Side-chain changes in a minibinder designed against a Bacteroides DUF2867 protein

The target was a DUF2867 domain-containing protein from Bacteroides.

Target sequence: MKEESLLHFDNSDYDYIDSYKYTIIDKKNRIDIPEIVKAFAKPGPKWFEGLFSLRNKIASLFKLKTPAMVVKKEDNGSNKYEVGTQAGIFKVYGKTATEIILGEDDKHLDLRISLLLEQSKYNENEKKITVTTIVKLNNKIGKYYFFIIKPFHRTIVPLILKRNFKQLESEINA

Starting binder sequence: DDDFDFDFENDEDFQEMLLELMQKLFEALEKAIKNGKDPDELADDFEEILEKLGDKYGEEYVSHFKSEFIDDFLNN

The two are predicted to dock like this:
């Protein structure tokens, strides 16, 4: 049976998708899905927190879910991120040895984020992390909200993820 | 991933511009919804916001957003 992304098995009808890929050196073979989730869920820098807080205030006015409504920081170190639990601000929708699906359903929009970990086919000391975001717009308010958010997401999220995964690489090879 | 080359963690003007841009875009959307304006007509308003922020912070700060944001809006 072929190994495929869980996104194919979700069979989602979506309105937006993007993917960003990151290469990470893992000489001691220490990176697994829990480490990827921890790096993904790390708080951003202070300037990003301000932007994120503004986004949450506006989402609250449109009655979208916000992190303060659904999230506790849960960094226990040994959390396996079982389906139905929280990983940072997101719920866990699916998990394999090489992929985890995070997300949230809301009346205005549904969100899925795939974190996929693959061995590099060019270098056995390298792994590739693919972060895929899928959005389904459920109504007109979600559509307008996401239209404003999309340029910020496409610009800022890849930079924050690059920072967080580079930090993870530094920590595991230290 | 070579379309944006700011050191955003050390550029306070860029960080401040991002917060102001998001705030002004959402304010324009909120007004349009309240006043019954068709949100598809917001392209001119958004372009004006980007031009003013470019004047305030420098064109290099907004040029990436102009390309990504306005082109996506106009090509829908």
């Amino acid at each position: 049976m072929k190994e495929e992304s869980l996104l194919h098995f979700d069979n989602s009808d979506y309105d937006y998708i993007d993917s960003y890929k990151y290469t990470i050196i893992d000489k001691k073979n220490r990176i697994d899905i829990p480490e990827i989730v921890k790096a993904f869920a790390k708080p951003g820098p202070k300037w990003f927190e301000g932007l994120f807080s503004l986004r949450n205030k506006i989402a609250s006015l449109f009655k979208l879910k916000t992190p303060a409504m659904v999230v506790k920081k849960e960094d226990n170190g040994s959390n396996k991120y079982e389906v139905g639990t929280q990983a940072g601000i997101f719920k866990v929708y699916g998990k394999t040895a090489t992929e985890i699906i995070l997300g949230e359903d809301d009346k205005h929009l549904d969100l899925r984020i795939s974190l996929l970990l693959e061995q590099s086919k060019y270098n056995e000391n390298e792994k590739k992390i693919t972060v895929t975001t899928i959005v389904k717009l459920n109504n007109k308010i979600g559509k307008y909200y996401f239209f404003i958010i999309k340029p910020f997401h496409r610009t800022i999220v890849p930079l924050i993820l690059k920072r967080n995964f580079k930090q993870l690489e530094s920590e595991i090879n230290a | 991933d070579d379309d944006f080359d700011f050191d955003f963690e050390n550029d306070e003007d860029f960080q401040e511009m991002l917060l102001e841009l998001m705030q002004k875009l959402f304010e324009a959307l909120e007004k349009a919804i309240k006043n019954g304006k068709d949100p598809d007509e917001l392209a001119d308003d958004f372009e004006e916001i980007l031009e003013k922020l470019g004047d305030k912070y420098g064109e290099e700060y907004v040029s990436h957003f102009k390309s990504e944001f306005i082109d996506d809006f106009l090509n829908n």

Every structure and binding outcome described here was computed, and none was measured in an experiment.

1. The first mutant carried L18I, in helix 1 of the binder, where the leucine had rested against target W47, L51, F152 and I156. The change was predicted to preserve affinity, and the starting design remained the current lead. The isoleucine kept L51 and F152 but lost the other two contacts. Elsewhere, binder E30 met target L61, and binder D72 lost its salt bridge to target R154. A nonpolar side chain of the same size was apparently adequate here despite its different branching.

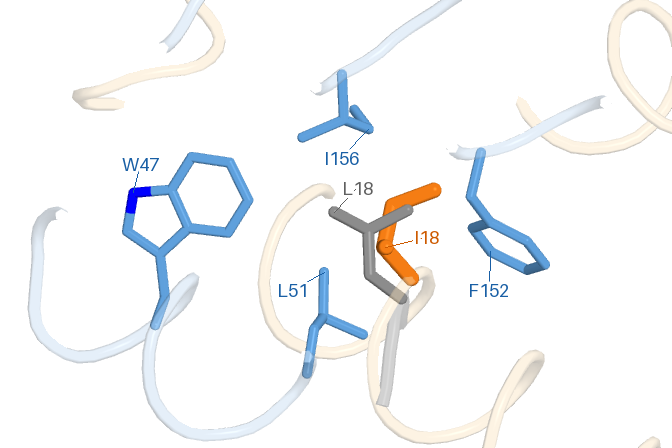
L18I beside target W47, L51, F152 and I156, with the old side chain in gray, the new one in orange and the target's residues in blue. Throughout, dashed lines are the polar contacts of just the one model drawn; the description keeps to bonds found in a majority of the models.

2. F26S replaced a helix 1 phenylalanine that lay among target I58, Y145, I148 and I149. With serine in place, the binder was expected to bind worse, and the change was dropped. The mutant could not be placed reliably on the target, so its contacts were unknown. A small polar side chain probably could not fill the hydrophobic space that the ring had occupied.

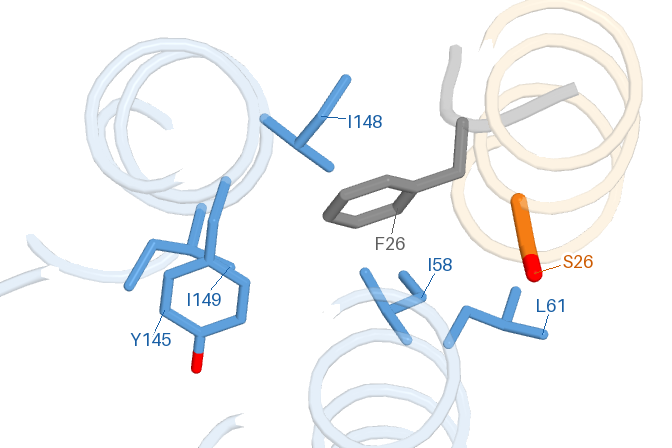
F26S with target I58, L61, Y145, I148 and I149.

3. E9D shortened an acidic residue in the binder's N-terminal loop that formed a salt bridge with target R163. Predicted binding under E9D was improved, and the mutant became the current lead. The aspartate kept the salt bridge and added a hydrogen bond to target W47. Being one methylene shorter, it may have held its carboxylate where both partners were within reach.

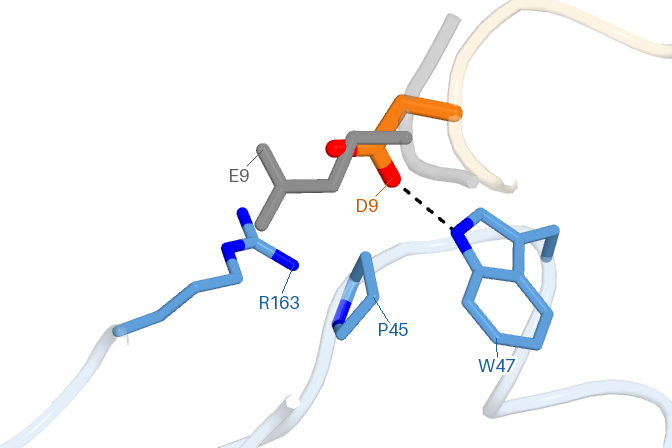
E9D with target P45, W47 and R163.

4. F8I/P39I altered two separate sites on the binder. F8, in the N-terminal loop, had touched target W47 and L159, while P39, in helix 2, had touched target Y144. In the presence of both changes, modelled binding appeared enhanced, and the pair was carried forward. I8 retained only W47, whereas I39 reached F147 as well as Y144; binder D72 lost its contact with target K150. Wider coverage of the two aromatic rings by I39 was a possible explanation, but neither change was tried alone, so the gain could not be assigned to either.

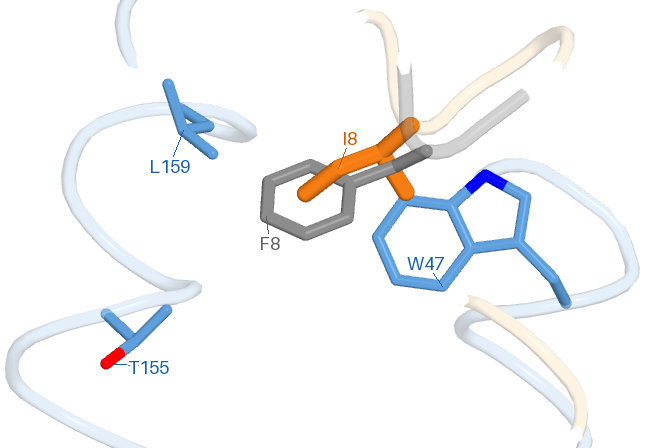
F8I with target W47, T155 and L159.

5. L25D put a carboxylate into helix 1 of the binder, in place of a leucine that contacted target I148 and F152. When it was modelled, the complex was destabilized, and the current lead was kept. The aspartate still met I148 but no longer F152. In binder helix 3, E68 lost target P151, and D72 traded target F147 for K150. The likely cost was that of stripping water from a charged group and setting it against a nonpolar surface with no compensating partner.

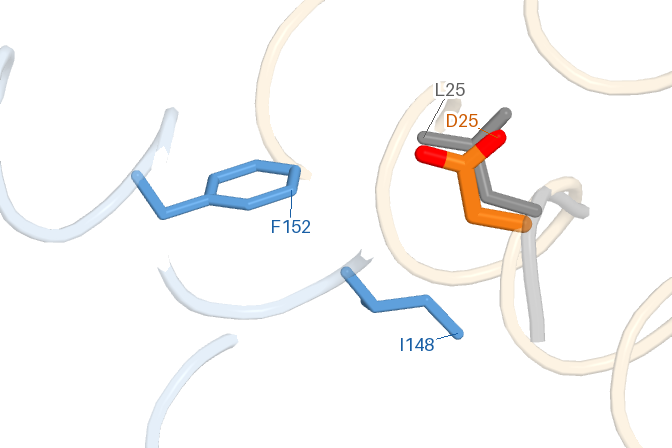
L25D with target I148 and F152.

6. F69Y added a hydroxyl to a ring in binder helix 3 that lay against target F147 and P151. The mutant was predicted to have higher affinity and became the current lead. The tyrosine kept both contacts, added one with target I148 and formed a hydrogen bond to that residue's backbone. This suggested that a polar group could be useful on this hydrophobic face when it found a partner and left the nonpolar contacts intact.

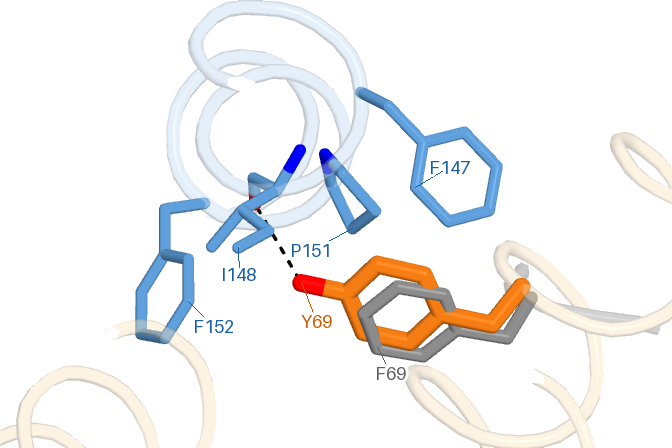
F69Y with target F147, I148, P151 and F152.

7. F46M exchanged an aromatic ring in binder helix 2, in contact with target F147 and I148, for a flexible thioether chain. The prediction was that the mutant would bind about as well as the current lead, which was retained. Methionine touched the same two residues. The position therefore seemed to be served by hydrophobic bulk, whether aromatic or not.

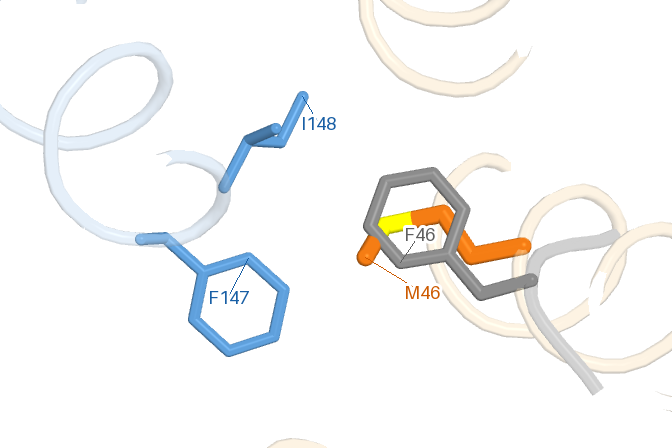
F46M with target F147 and I148.

8. I33F enlarged a residue late in binder helix 1 that had touched only target F62. Computed binding under I33F was essentially preserved, and the change was not adopted. The phenylalanine kept F62 and extended to target Y144. There seemed to be room for a ring, although the added contact brought no evident benefit.

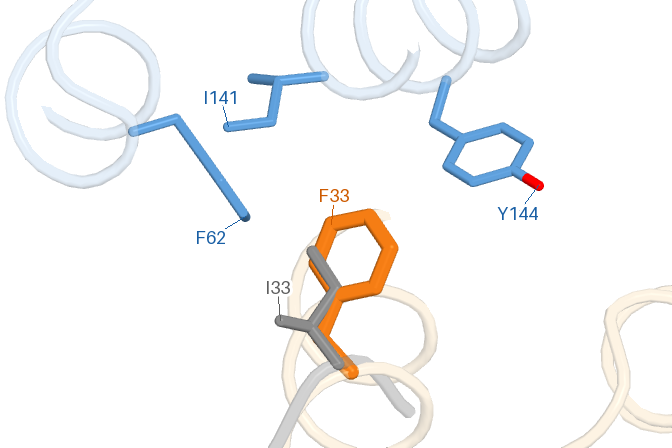
I33F with target F62, I141 and Y144.

9. L29I moved the branch point of a helix 1 side chain that, in the current lead, contacted target F62, Y144 and I148. In its presence, predicted binding appeared largely unaffected, and leucine was kept. The isoleucine held F62 and I148 and exchanged Y144 for L61. Binder L25 and F26 both lost target I148, and F26 also lost Y145, while binder F14, L19 and Q23 gained target T155, G50 and L54, respectively. These gains and losses may have roughly cancelled.

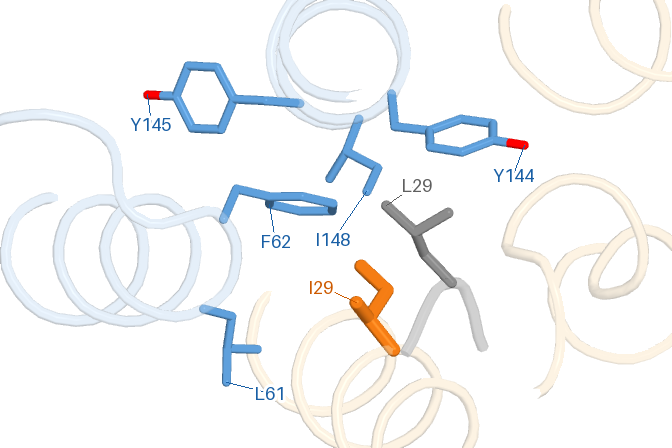
L29I with target L61, F62, Y144, Y145 and I148.

10. F46N/F65L removed two of the binder's aromatic rings. F46, in helix 2, had lain against target F147 and I148, and F65, in helix 3, against target P151, F152 and T155. When the pair was modelled, the complex was greatly destabilized, and both changes were discarded. No dependable binding arrangement emerged. Asparagine lacked the hydrophobic bulk that methionine had preserved at position 46, and leucine offered less surface than the ring at 65. Either change, or both, could have been responsible, perhaps partly by loosening the binder's own fold.

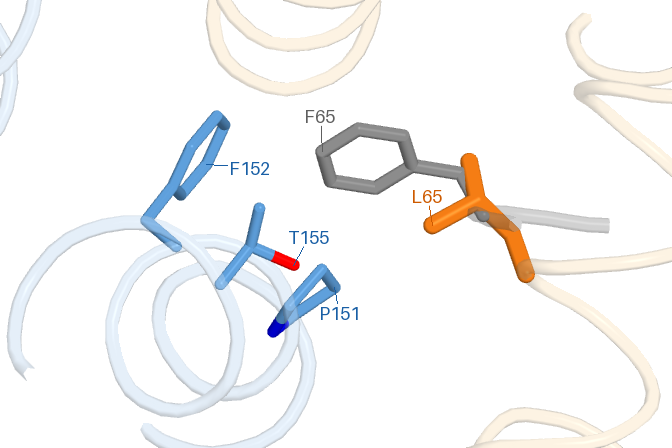
F65L with target P151, F152 and T155.

11. E68K/D72V replaced two acidic residues in binder helix 3. E68 had touched target P151 and formed a salt bridge with R154; D72 had touched target F147 and formed one with K150. The mutant was predicted to have lower affinity and was set aside. K68 lay against target R154 and T155, and V72 against K150, with both salt bridges gone. Binder H64 lost its hydrogen bond to target T155, and binder Y69 lost its hydrogen bond and contact with target I148. Binder K37, I39 and L42 formed new interactions with target Y144, evidently without making up the deficit. A lysine beside an arginine was plausibly unfavorable, although its effect could not be separated from the valine's.

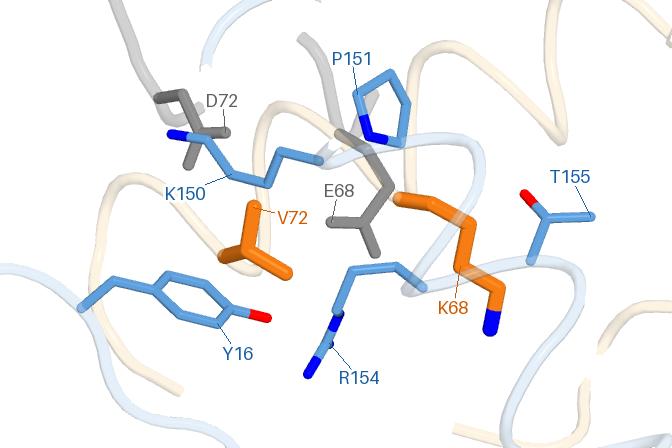
E68K/D72V with target Y16, K150, P151, R154 and T155, the old binder being laid onto the new pose.

12. L25R/E68D changed a residue in each of binder helices 1 and 3. In the current lead, L25 contacted target I148, while E68 touched target P151 and paired with R154. With both changes in place, the binder was expected to bind far worse, and neither was kept. R25 only grazed I148 and P151, and D68 retained the salt bridge but lost P151. Binder F73 gained target L137 and F146, but the hydrogen bond from binder H64 to target T155 disappeared, as did the contacts of binder L19 with target L54 and binder Y69 with target F147. A charge at position 25 was again a reasonable suspect, though the shorter acid may have contributed.

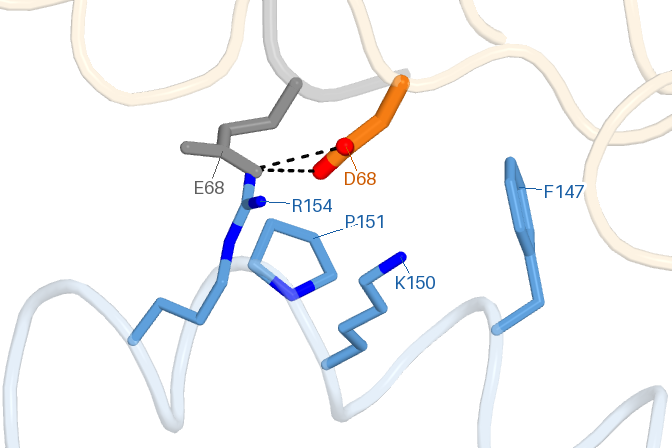
E68D with target F147, K150, P151 and R154.

13. M22V shortened a helix 1 side chain of the binder that spanned target L51, L54, R55, I58 and F152. Predicted binding under M22V was severely impaired, and methionine was retained. The valine kept L51, L54 and F152 but fell short of R55 and I58. Binder F4 and F14 gained target I156, and binder I8 made a backbone hydrogen bond to target W47. However, binder D9 lost its own hydrogen bond to W47, and binder L19 and F65 lost target L54 and T155, respectively. Methionine's length and flexibility probably filled a space that valine could not, and valine's weaker helix preference may have added to the cost.

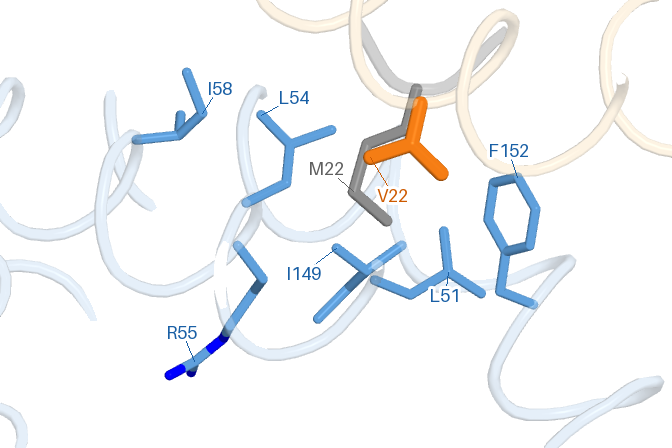
M22V with target L51, L54, R55, I58, I149 and F152.

14. E30I placed a nonpolar residue in binder helix 1 where a glutamate had only brushed target F62. In its presence, modelled binding appeared much the same, and the current lead stood. The isoleucine made fuller contact with F62, and binder F26 also reached that ring. As at position 33, extra hydrophobic surface in this area seemed to be tolerated but to add little.

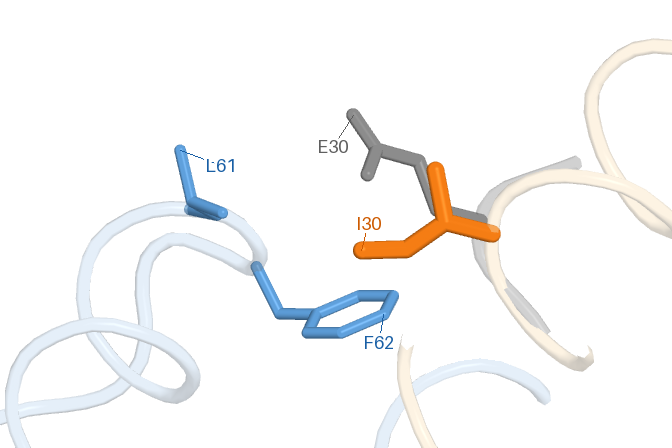
E30I with target L61 and F62.

15. L25K substituted lysine for the binder's helix 1 leucine that contacted target I148. When it was modelled, the complex was strongly destabilized, and the change was rejected. The binder shifted on the target, and K25 met F152 instead of I148. Binder F26 lost target Y145 and I148 and gained K57, binder L19 moved from target L54 to G50, and binder Q23 picked up L54. Together with the aspartate and arginine mutants, this suggested that position 25 was poorly suited to charge of either sign.

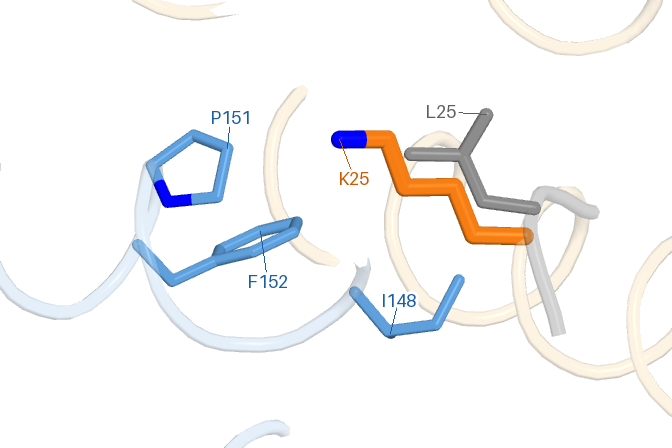
L25K with target I148, P151 and F152.

16. D72L replaced the aspartate in binder helix 3 that touched target F147 and formed a salt bridge with K150. The change was predicted to enhance affinity, and the mutant became the current lead. The leucine gave up the salt bridge but lay against F147, K150 and P151, and binder D38 gained a hydrogen bond to target Y144. Nonpolar contact here was probably worth more than an ion pair likely to be exposed to water. The earlier valine did not contradict this, since it was shorter, reached only K150 and was accompanied by E68K.

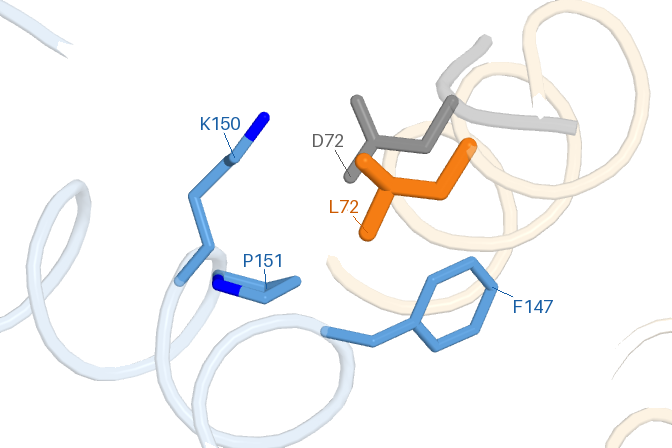
D72L with target F147, K150 and P151.

This last mutant, F8I/E9D/P39I/F69Y/D72L relative to the start, was the best design overall. It was predicted to bind far better than the starting design, and its interface was modelled with confidence.

Final binder sequence: DDDFDFDIDNDEDFQEMLLELMQKLFEALEKAIKNGKDIDELADDFEEILEKLGDKYGEEYVSHFKSEYIDLFLNN

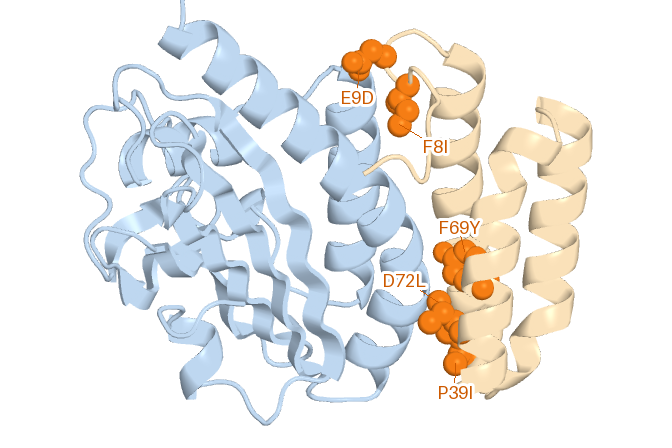
The whole final complex, with the target in pale blue, the binder in pale orange and the side chains that differ from the start as orange spheres.

Taken together, the predictions favored a binder that covered the target's largely hydrophobic helical face. In binder helix 1, they favored a long methionine at 22 reaching target R55 and I58, a nonpolar residue at 25 against target I148, and a large ring at 26 among target I58, Y145, I148 and I149. Around target F147 and P151, they favored hydrophobic bulk at binder position 46, a tyrosine at 69 bonded to the backbone of target I148, and a leucine at 72. At the polar margin, aspartate at binder position 9 was preferred for engaging both target W47 and R163. Isoleucines at 8 and 39 were supported only as a pair, and keeping binder F65 and E68, the latter paired with target R154, was supported only by double mutants. Binder positions 18, 29, 30 and 33 accepted the nonpolar replacements tried without predicted gain. The changes to avoid, on these predictions, were a charge at 25, a short side chain at 22, a small polar one at 26, and the paired replacements F46N/F65L and E68K/D72V.